# Fitting a two-helix minibinder to a turtle MHC-like groove

The surface this binder covers is a long groove, with a floor of β-strands and walls of α-helices. Aromatic and aliphatic side chains line the inside, and charged ones dot the rims. It belongs to an MHC class I-like antigen recognition-like domain-containing protein from Testudines, the turtles.

Target sequence: LTSSPSFLLQTAVFRNSSSSDIEGLALLGDLETHSMACSTCEIRFLQPWARRGLTPKEWQDLTSLLHRYLFNFKRTVNRLAQQKAVPYPFVIQCSFGCELHPNGTVRGFYDAAVKDEGCISFDVDAALWVAHQGGELAREIRDRLNQDRGMAHTIQFLLNTTCGKQIEVFTQYGKESLERRAGRRAQLRLPGGARQPGGPQPADPVE

The 74-residue minibinder lays its first helix in the groove, with its second running back alongside.

Starting sequence: MKGLLFALQFVLYYLIAYLVTIALVKNSDDDSEENKKEYKEYKKDFKEMLKLFKKLEKRFYKEFKKEKKKKKKK

Predicted complex (target, then binder):
Amino acid sequence: LTSSPSFLLQTAVFRNSSSSDIEGLALLGDLETHSMACSTCEIRFLQPWARRGLTPKEWQDLTSLLHRYLFNFKRTVNRLAQQKAVPYPFVIQCSFGCELHPNGTVRGFYDAAVKDEGCISFDVDAALWVAHQGGELAREIRDRLNQDRGMAHTIQFLLNTTCGKQIEVFTQYGKESLERRAGRRAQLRLPGGARQPGGPQPADPVE
Amino acid sequence: MKGLLFALQFVLYYLIAYLVTIALVKNSDDDSEENKKEYKEYKKDFKEMLKLFKKLEKRFYKEFKKEKKKKKKK
Repeated sequence: LTSSPSFLLQTAVFRNSSSSDIEGLALLGDLETHSMACSTCEIRFLQPWARRGLTPKEWQDLTSLLHRYLFNFKRTVNRLAQQKAVPYPFVIQCSFGCELHPNGTVRGFYDAAVKDEGCISFDVDAALWVAHQGGELAREIRDRLNQDRGMAHTIQFLLNTTCGKQIEVFTQYGKESLERRAGRRAQLRLPGGARQPGGPQPADPVE
Repeated sequence: MKGLLFALQFVLYYLIAYLVTIALVKNSDDDSEENKKEYKEYKKDFKEMLKLFKKLEKRFYKEFKKEKKKKKKK
């Protein structure tokens, strides 16, 4: 009845050319798998089994590669912002991955937004980047990304095929695991409920 | 097995993120030597991440195949 997504949400705040922070949150199905801290790209494993998938050396190597990616991402965005005279501060939000739909189809996606400067999305069927309500920055990003047809087709494959294969396997594991654990779910409810007693009356929905 | 699948997803996300970043640098109007050097560095880092991804992918699907055989015997 519902789609099963697998995606990374990355939020980057650029305060000036020498001050920026990046946060990330990754989901696999309905499970939050890791987050990335604001500071020096600290990875927080949100599921107890997540760290056990690799040796300590492999995690060290992966963390080193993540540090290099984050440094390079910050440097690239700062240069682009300066070239296009984008005023600081600004925020970039990226969301990308794939969804396994109830009918069995997989659809990849990549969406990115820059506050007050527009947004872009990847048309996964056409392997084309599309700018929406964009200023000059969004159009420039669209044009740069579309110039490289080989990379666009690679991204299409990774989002549709590679991501889809992984989410299909995960849903099979999740289905089997849920069948084995079904009897324990009712006992995990915490006493006292979820609401804070005695707090102010809610005026707005809780985020 | 779930941990290894998580690691594959983790690397995949950042592999995609790196490709997008590389495309922004590669197709820049900036012909400076600084930009060319950065592009080469980004490609080197991407190749290392891709190597890790392929290693993990091979290991994961080998183990997944073995696990499916065990379930069929039951």

All structures and binding effects here are computed estimates that only experiments could confirm. Each candidate is built from and compared with the reference, the best design so far. Mutations are always in the binder.

## The rim and the groove floor

Applied to the starting binder, E48→K and K71→L are predicted to be neutral for binding. On the second helix, lysine 48 still rests against target L65 but gives up glutamate's salt bridge to target R68, which suggests that this ion pair is dispensable. Position 71 has no steady contact as either residue.

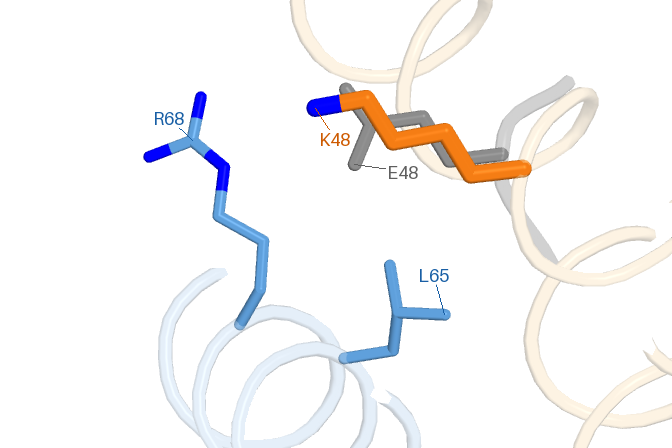
E48→K beside target L65 and R68, with the old side chain in gray, the new one in orange and target residues in blue. Each close-up shows one of several predicted models, with close polar atoms joined by dashes; the description keeps to bonds found in a majority of the models.

The predicted effect of Y13→L with E38→L is positive, and this candidate becomes the reference. Binder Y13 reaches the groove floor, hydrogen-bonding to target S6 and the backbone of F7 and L27. Leucine drops those bonds and nestles against target F7, L8 and F96. On the rim, leucine 38 trades salt bridges with target R75 and R79 for packing against N72 and R75. A smaller, nonpolar side chain may suit the oily floor better, but either mutation could supply the gain.

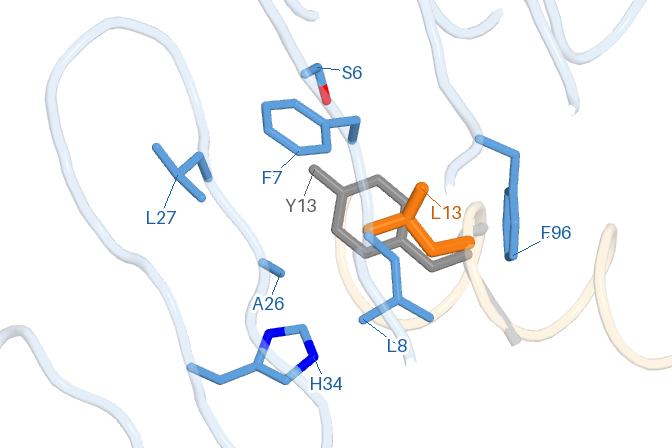
Y13→L among target S6, F7, L8, L27 and F96.

With L12→Y and Y14→Q, predicted binding deteriorates, so the reference stays. Tyrosine 12 keeps leucine's contacts with target L158, T162 and C163 and adds backbone hydrogen bonds. At binder position 14, tyrosine touches target L8, H34 and L66, while glutamine retains only L66. Lost aromatic packing is a plausible cause, as is a bulky polar ring in leucine's place; this pair cannot separate them.

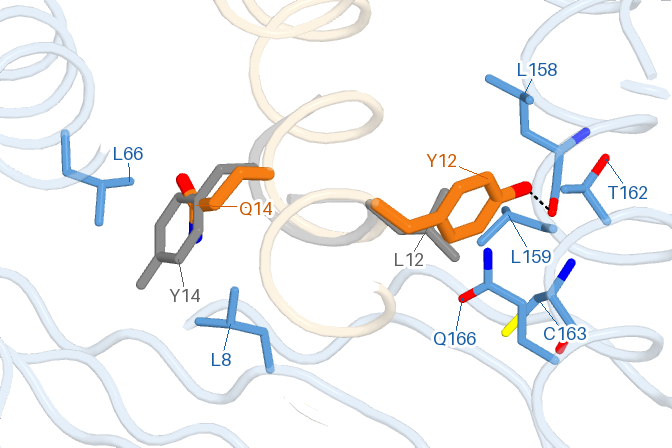
L12→Y and Y14→Q with target L8, L66, L158, T162 and C163.

As for F10→Q and Y42→F, modelled binding is essentially unaffected. Binder F10 fills a pocket of target H34, I43, F45, L62 and L66, whereas glutamine meets only H34, forming a hydrogen bond. Phenylalanine 42 stays against target Y69 and N72 but, lacking a hydroxyl, loses bonds to T76 and the nearby backbone. The contacts don't explain why these losses cost so little.

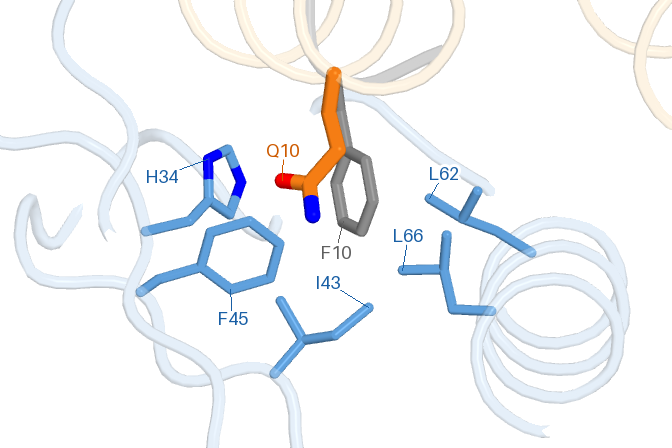
F10→Q in the pocket of target H34, I43, F45, L62 and L66.

## From the connecting loop to the helix tip

The candidate bearing I22→Y and S28→E is predicted to perform like the reference. Tyrosine 22 loses isoleucine's contact with target M151. In the binder's loop, serine 28 only grazes target Q83 and R144, while glutamate forms salt bridges with R75 and R79. The charges match, but exposed ion pairs compete with water and may add little, or the two mutations may cancel.

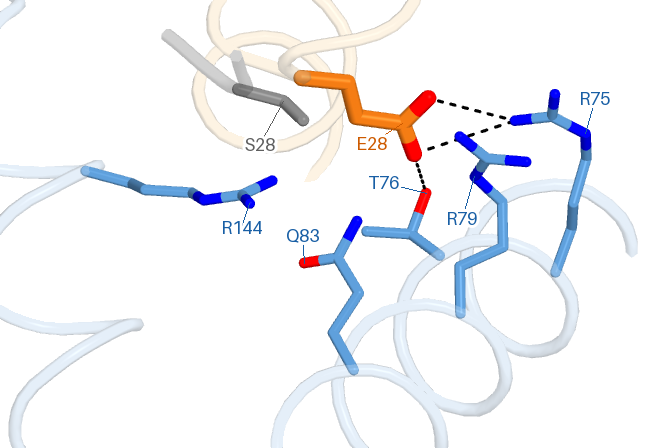
S28→E near target R75, R79, Q83 and R144.

Applied together, L13→I and E34→N are expected to be neutral. Isoleucine 13 holds on to target L8 and F96 but not F7, so the floor seems to accept either aliphatic shape. Asparagine 34, shorter than glutamate and uncharged, loses the salt bridge to target R79 and hardly reaches it.

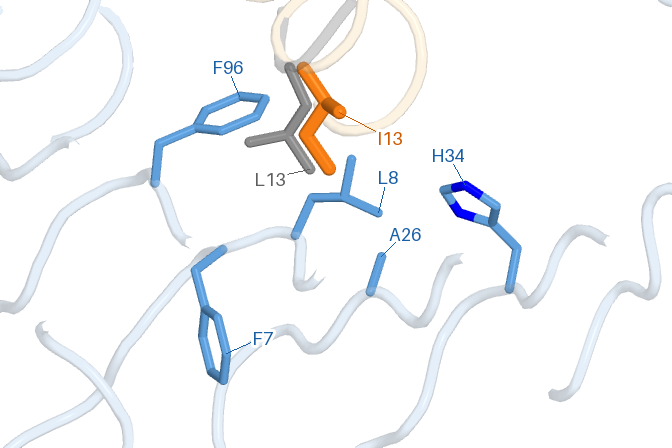
L13→I against target F7, L8 and F96.

The computed effect of K2→R and E41→N is neutral. At the first helix's tip, arginine preserves lysine's packing on target W49 and hydrogen bond to S177, though it leaves Y173. Asparagine 41 gives up a hydrogen bond to target N72 and a salt bridge to R75, another rim pairing that appears optional.

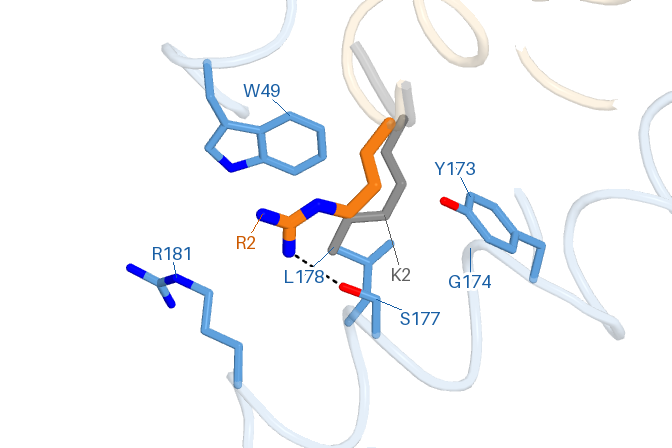
K2→R near target W49, Y173 and S177.

## The second helix and the start of the first

With Y42→N and L52→Q, predicted binding holds steady. Asparagine 42 keeps only the contact with target N72, losing tyrosine's packing on Y69 and its hydrogen bonds. Glutamine 52 stays on target L62 but, unlike leucine, misses E58. Since both F and N are tolerated at binder position 42, neither its hydroxyl nor its ring looks essential.

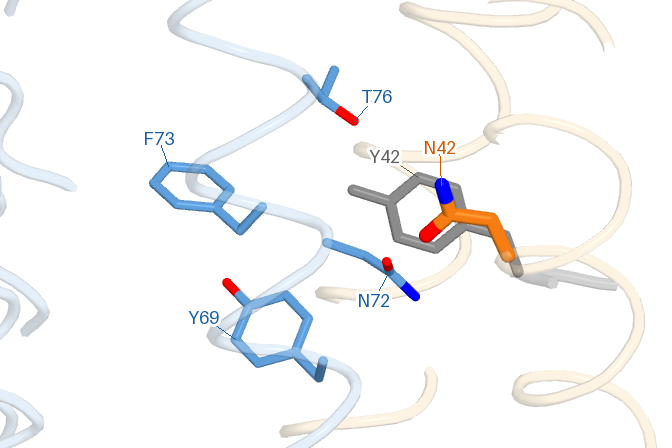
Y42→N beside target Y69, N72, F73 and T76.

When it comes to Q9→T and R59→N, modelled binding is about the same. Binder Q9 hydrogen-bonds to target S6, T33 and the L27 backbone; the shorter threonine instead leans on L28 and Q166. Asparagine 59 loses arginine's salt bridge to target E58 and its bond to the G53 backbone. New packing may partly offset the missing polar links.

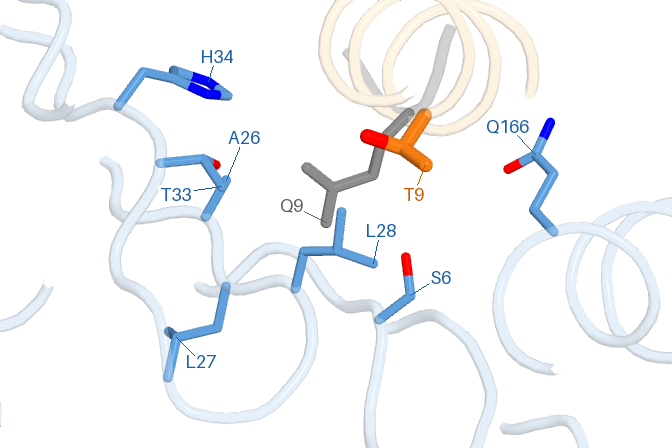
Q9→T among target S6, L27, L28, T33 and Q166.

The binder bearing L38→F and F53→D matches the reference in prediction. Phenylalanine 38 lies against target R75 and R79 rather than leucine's N72 and R75; arginine's long stem and flat head can accommodate either nonpolar partner. Aspartate 53 loses phenylalanine's contact with target T162, apparently a peripheral one.

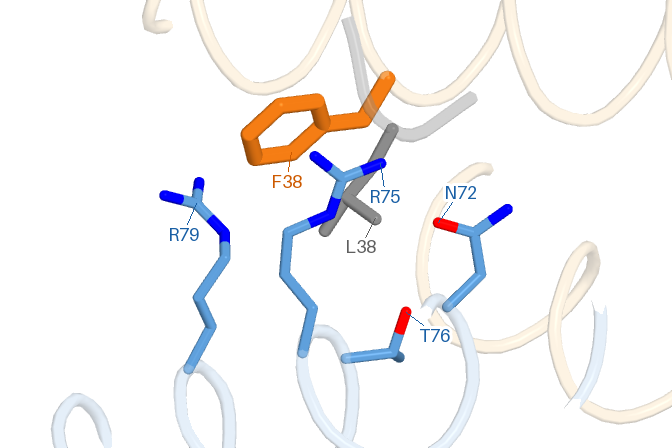
L38→F along target N72, R75 and R79.

Applied to this binder, K26→R and E48→Q are predicted to make little difference. Arginine 26 keeps the positive charge and the salt bridge to target D148. Glutamine 48 rests on target L65, just as glutamate does in the current reference. With E, K and Q all tolerated, charge seems unimportant at this position.

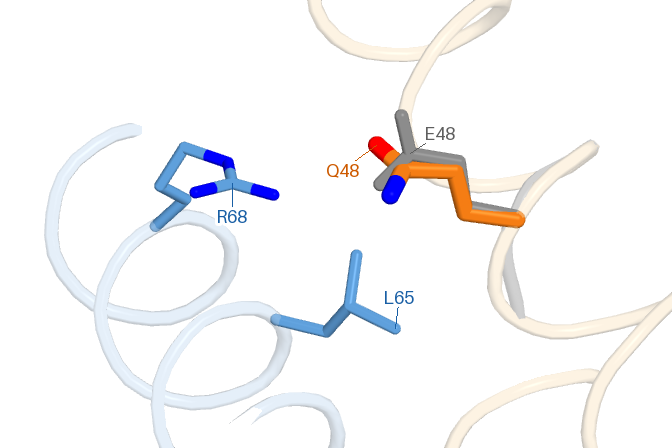
E48→Q beside target L65 and R68.

The modelled effect of F6→A with L56→I is positive, making this candidate the new reference. Binder F6 contacts target L28, L31, T33, Q47, W49, A50 and F170, while alanine touches only T33. Position 56 rests on target L54 before and after. New backbone hydrogen bonds join binder L4 to target R52 and binder A17 to target Y69, although binder Q9 loses its bond to target T33. Removing the ring may let the first helix settle more comfortably, but isoleucine's share is unknown.

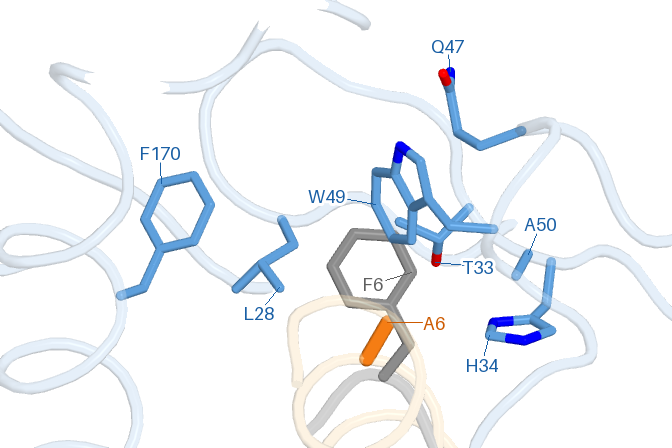
F6→A among target L28, T33, Q47, W49, A50 and F170.

## Along the first helix

With Y18→F and K68→M, expected binding is about unchanged. Phenylalanine 18 keeps the packing on target Y69 and loses the hydrogen bond to the target's L65 backbone, so the hydroxyl seems expendable. On the second helix, lysine 68 has no steady contact, and methionine merely brushes target Q172 and Y173.

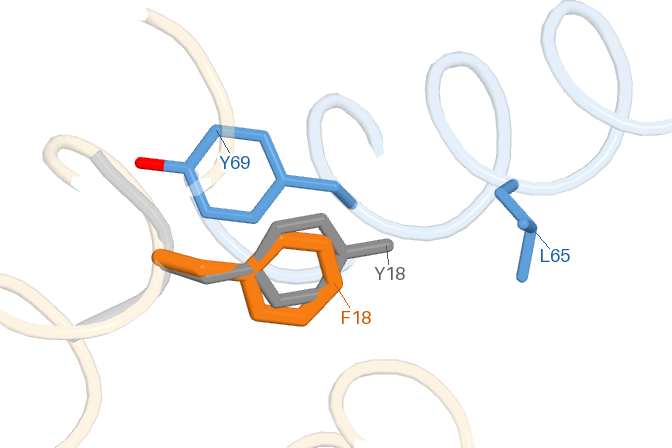
Y18→F next to target L65 and Y69.

As for L19→P and V20→A, predicted binding is largely unaffected. Proline 19 keeps leucine's contacts with target M151 and I155 and adds T154. Alanine 20 retains target Y110 but loses valine's reach to W129, L145 and I155. The contacts don't account for this tolerance, and since proline usually strains a helix, it deserves caution.

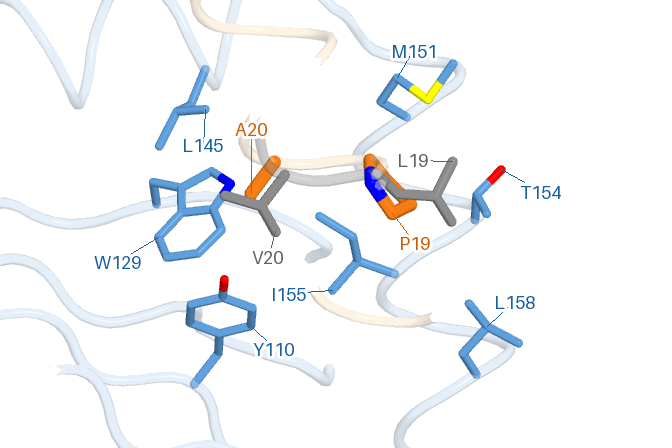
L19→P and V20→A with target Y110, W129, L145, M151, T154 and I155.

The candidate bearing Y14→W and Y61→G is computed to bind about as well as the reference. Tryptophan 14 keeps tyrosine's contacts with target L8, L66 and Y69 and extends to Q10 and L70. Glycine 61 removes only glancing contacts with target K165 and Q166. The site around binder position 14 appears to have room for a larger ring, though this pair gains nothing overall.

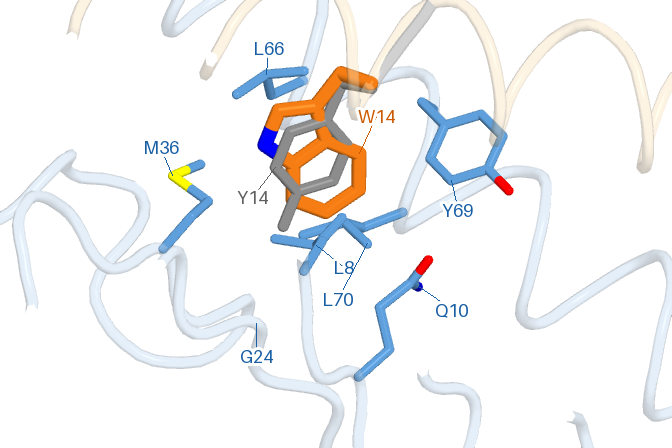
Y14→W among target L8, Q10, L66, Y69 and L70.

Applied to the reference, K2→I and L13→M are predicted to be neutral. Isoleucine 2 adds target F170 and G174 to lysine's contact with W49. Methionine 13 covers the same target F7, L8 and F96 as leucine and also reaches G97. Nonpolar character seems to matter more on this patch of floor than exact shape.

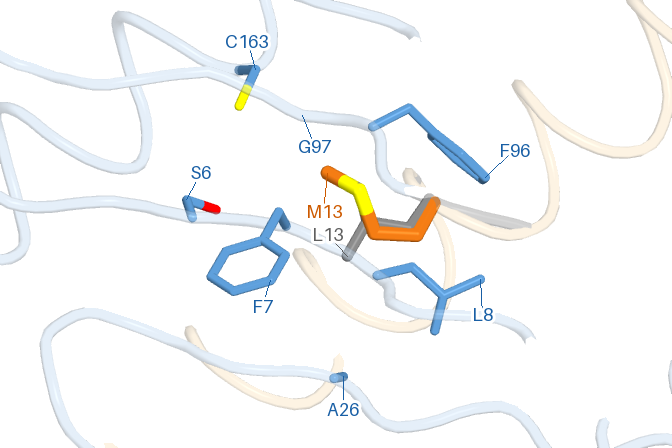
L13→M against target F7, L8, F96 and G97.

The expected effect of A17→G and Y18→N is neutral. Glycine 17 loses alanine's packing and backbone hydrogen bond with target Y69, barely meeting it or F96. Asparagine 18 still touches target Y69 but drops tyrosine's bond to the L65 backbone. Binder T21 shifts from target Y69 to T76, so a small rearrangement may absorb the losses.

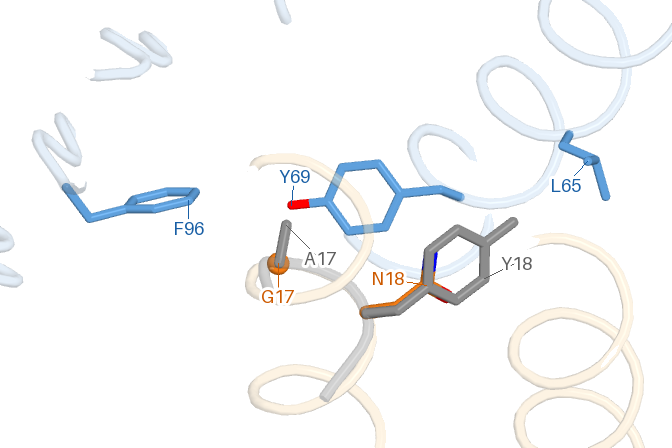
A17→G and Y18→N near target L65, Y69 and F96.

## The whole interface

The best design carries Y13→L, E38→L, F6→A and L56→I. It is predicted to bind better than the starting design, and its modelled interface is confident.

Final sequence: MKGLLAALQFVLLYLIAYLVTIALVKNSDDDSEENKKLYKEYKKDFKEMLKLFKKIEKRFYKEFKKEKKKKKKK

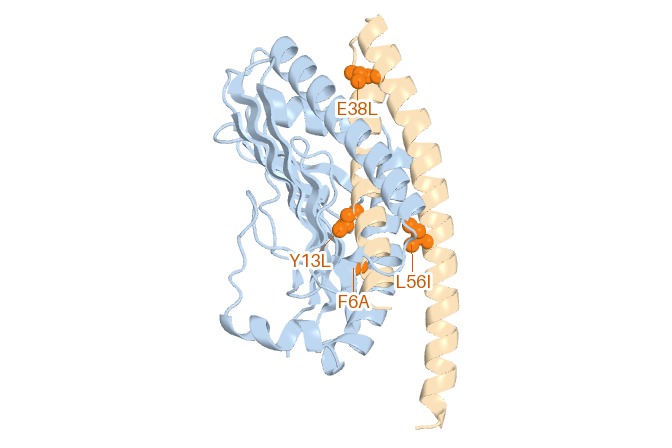
The final complex, with the target in pale blue, the binder in pale orange and side chains that differ from the start as orange spheres.

## What this target wants

The predictions favor a mostly nonpolar first helix lying in the groove. Binder L5, F10, L12, L13, Y14, I16 and V20 make much of that contact, although L5 and I16 go untested and F10 and V20 tolerate smaller replacements in their pairs. Position 13 suits a medium-sized nonpolar residue (L, I or M) over target F7, L8 and F96. Position 14 accepts Y or W against target L8, L66 and Y69, and position 12 is safest as leucine beside target L158, T162 and C163.

The best model also has a small alanine at binder position 6, isoleucine at 56 against target L54, and L or, about equally, F at 38 against target R75. Both predicted gains come from paired mutations, so these preferences are inferences.

The combination to avoid is L12→Y with Y14→Q. Beyond that, the predictions give little reason to chase rim salt bridges or extra hydrogen bonds, or to assume that a larger side chain is better because it touches more. They favor a comfortable nonpolar fit in the groove.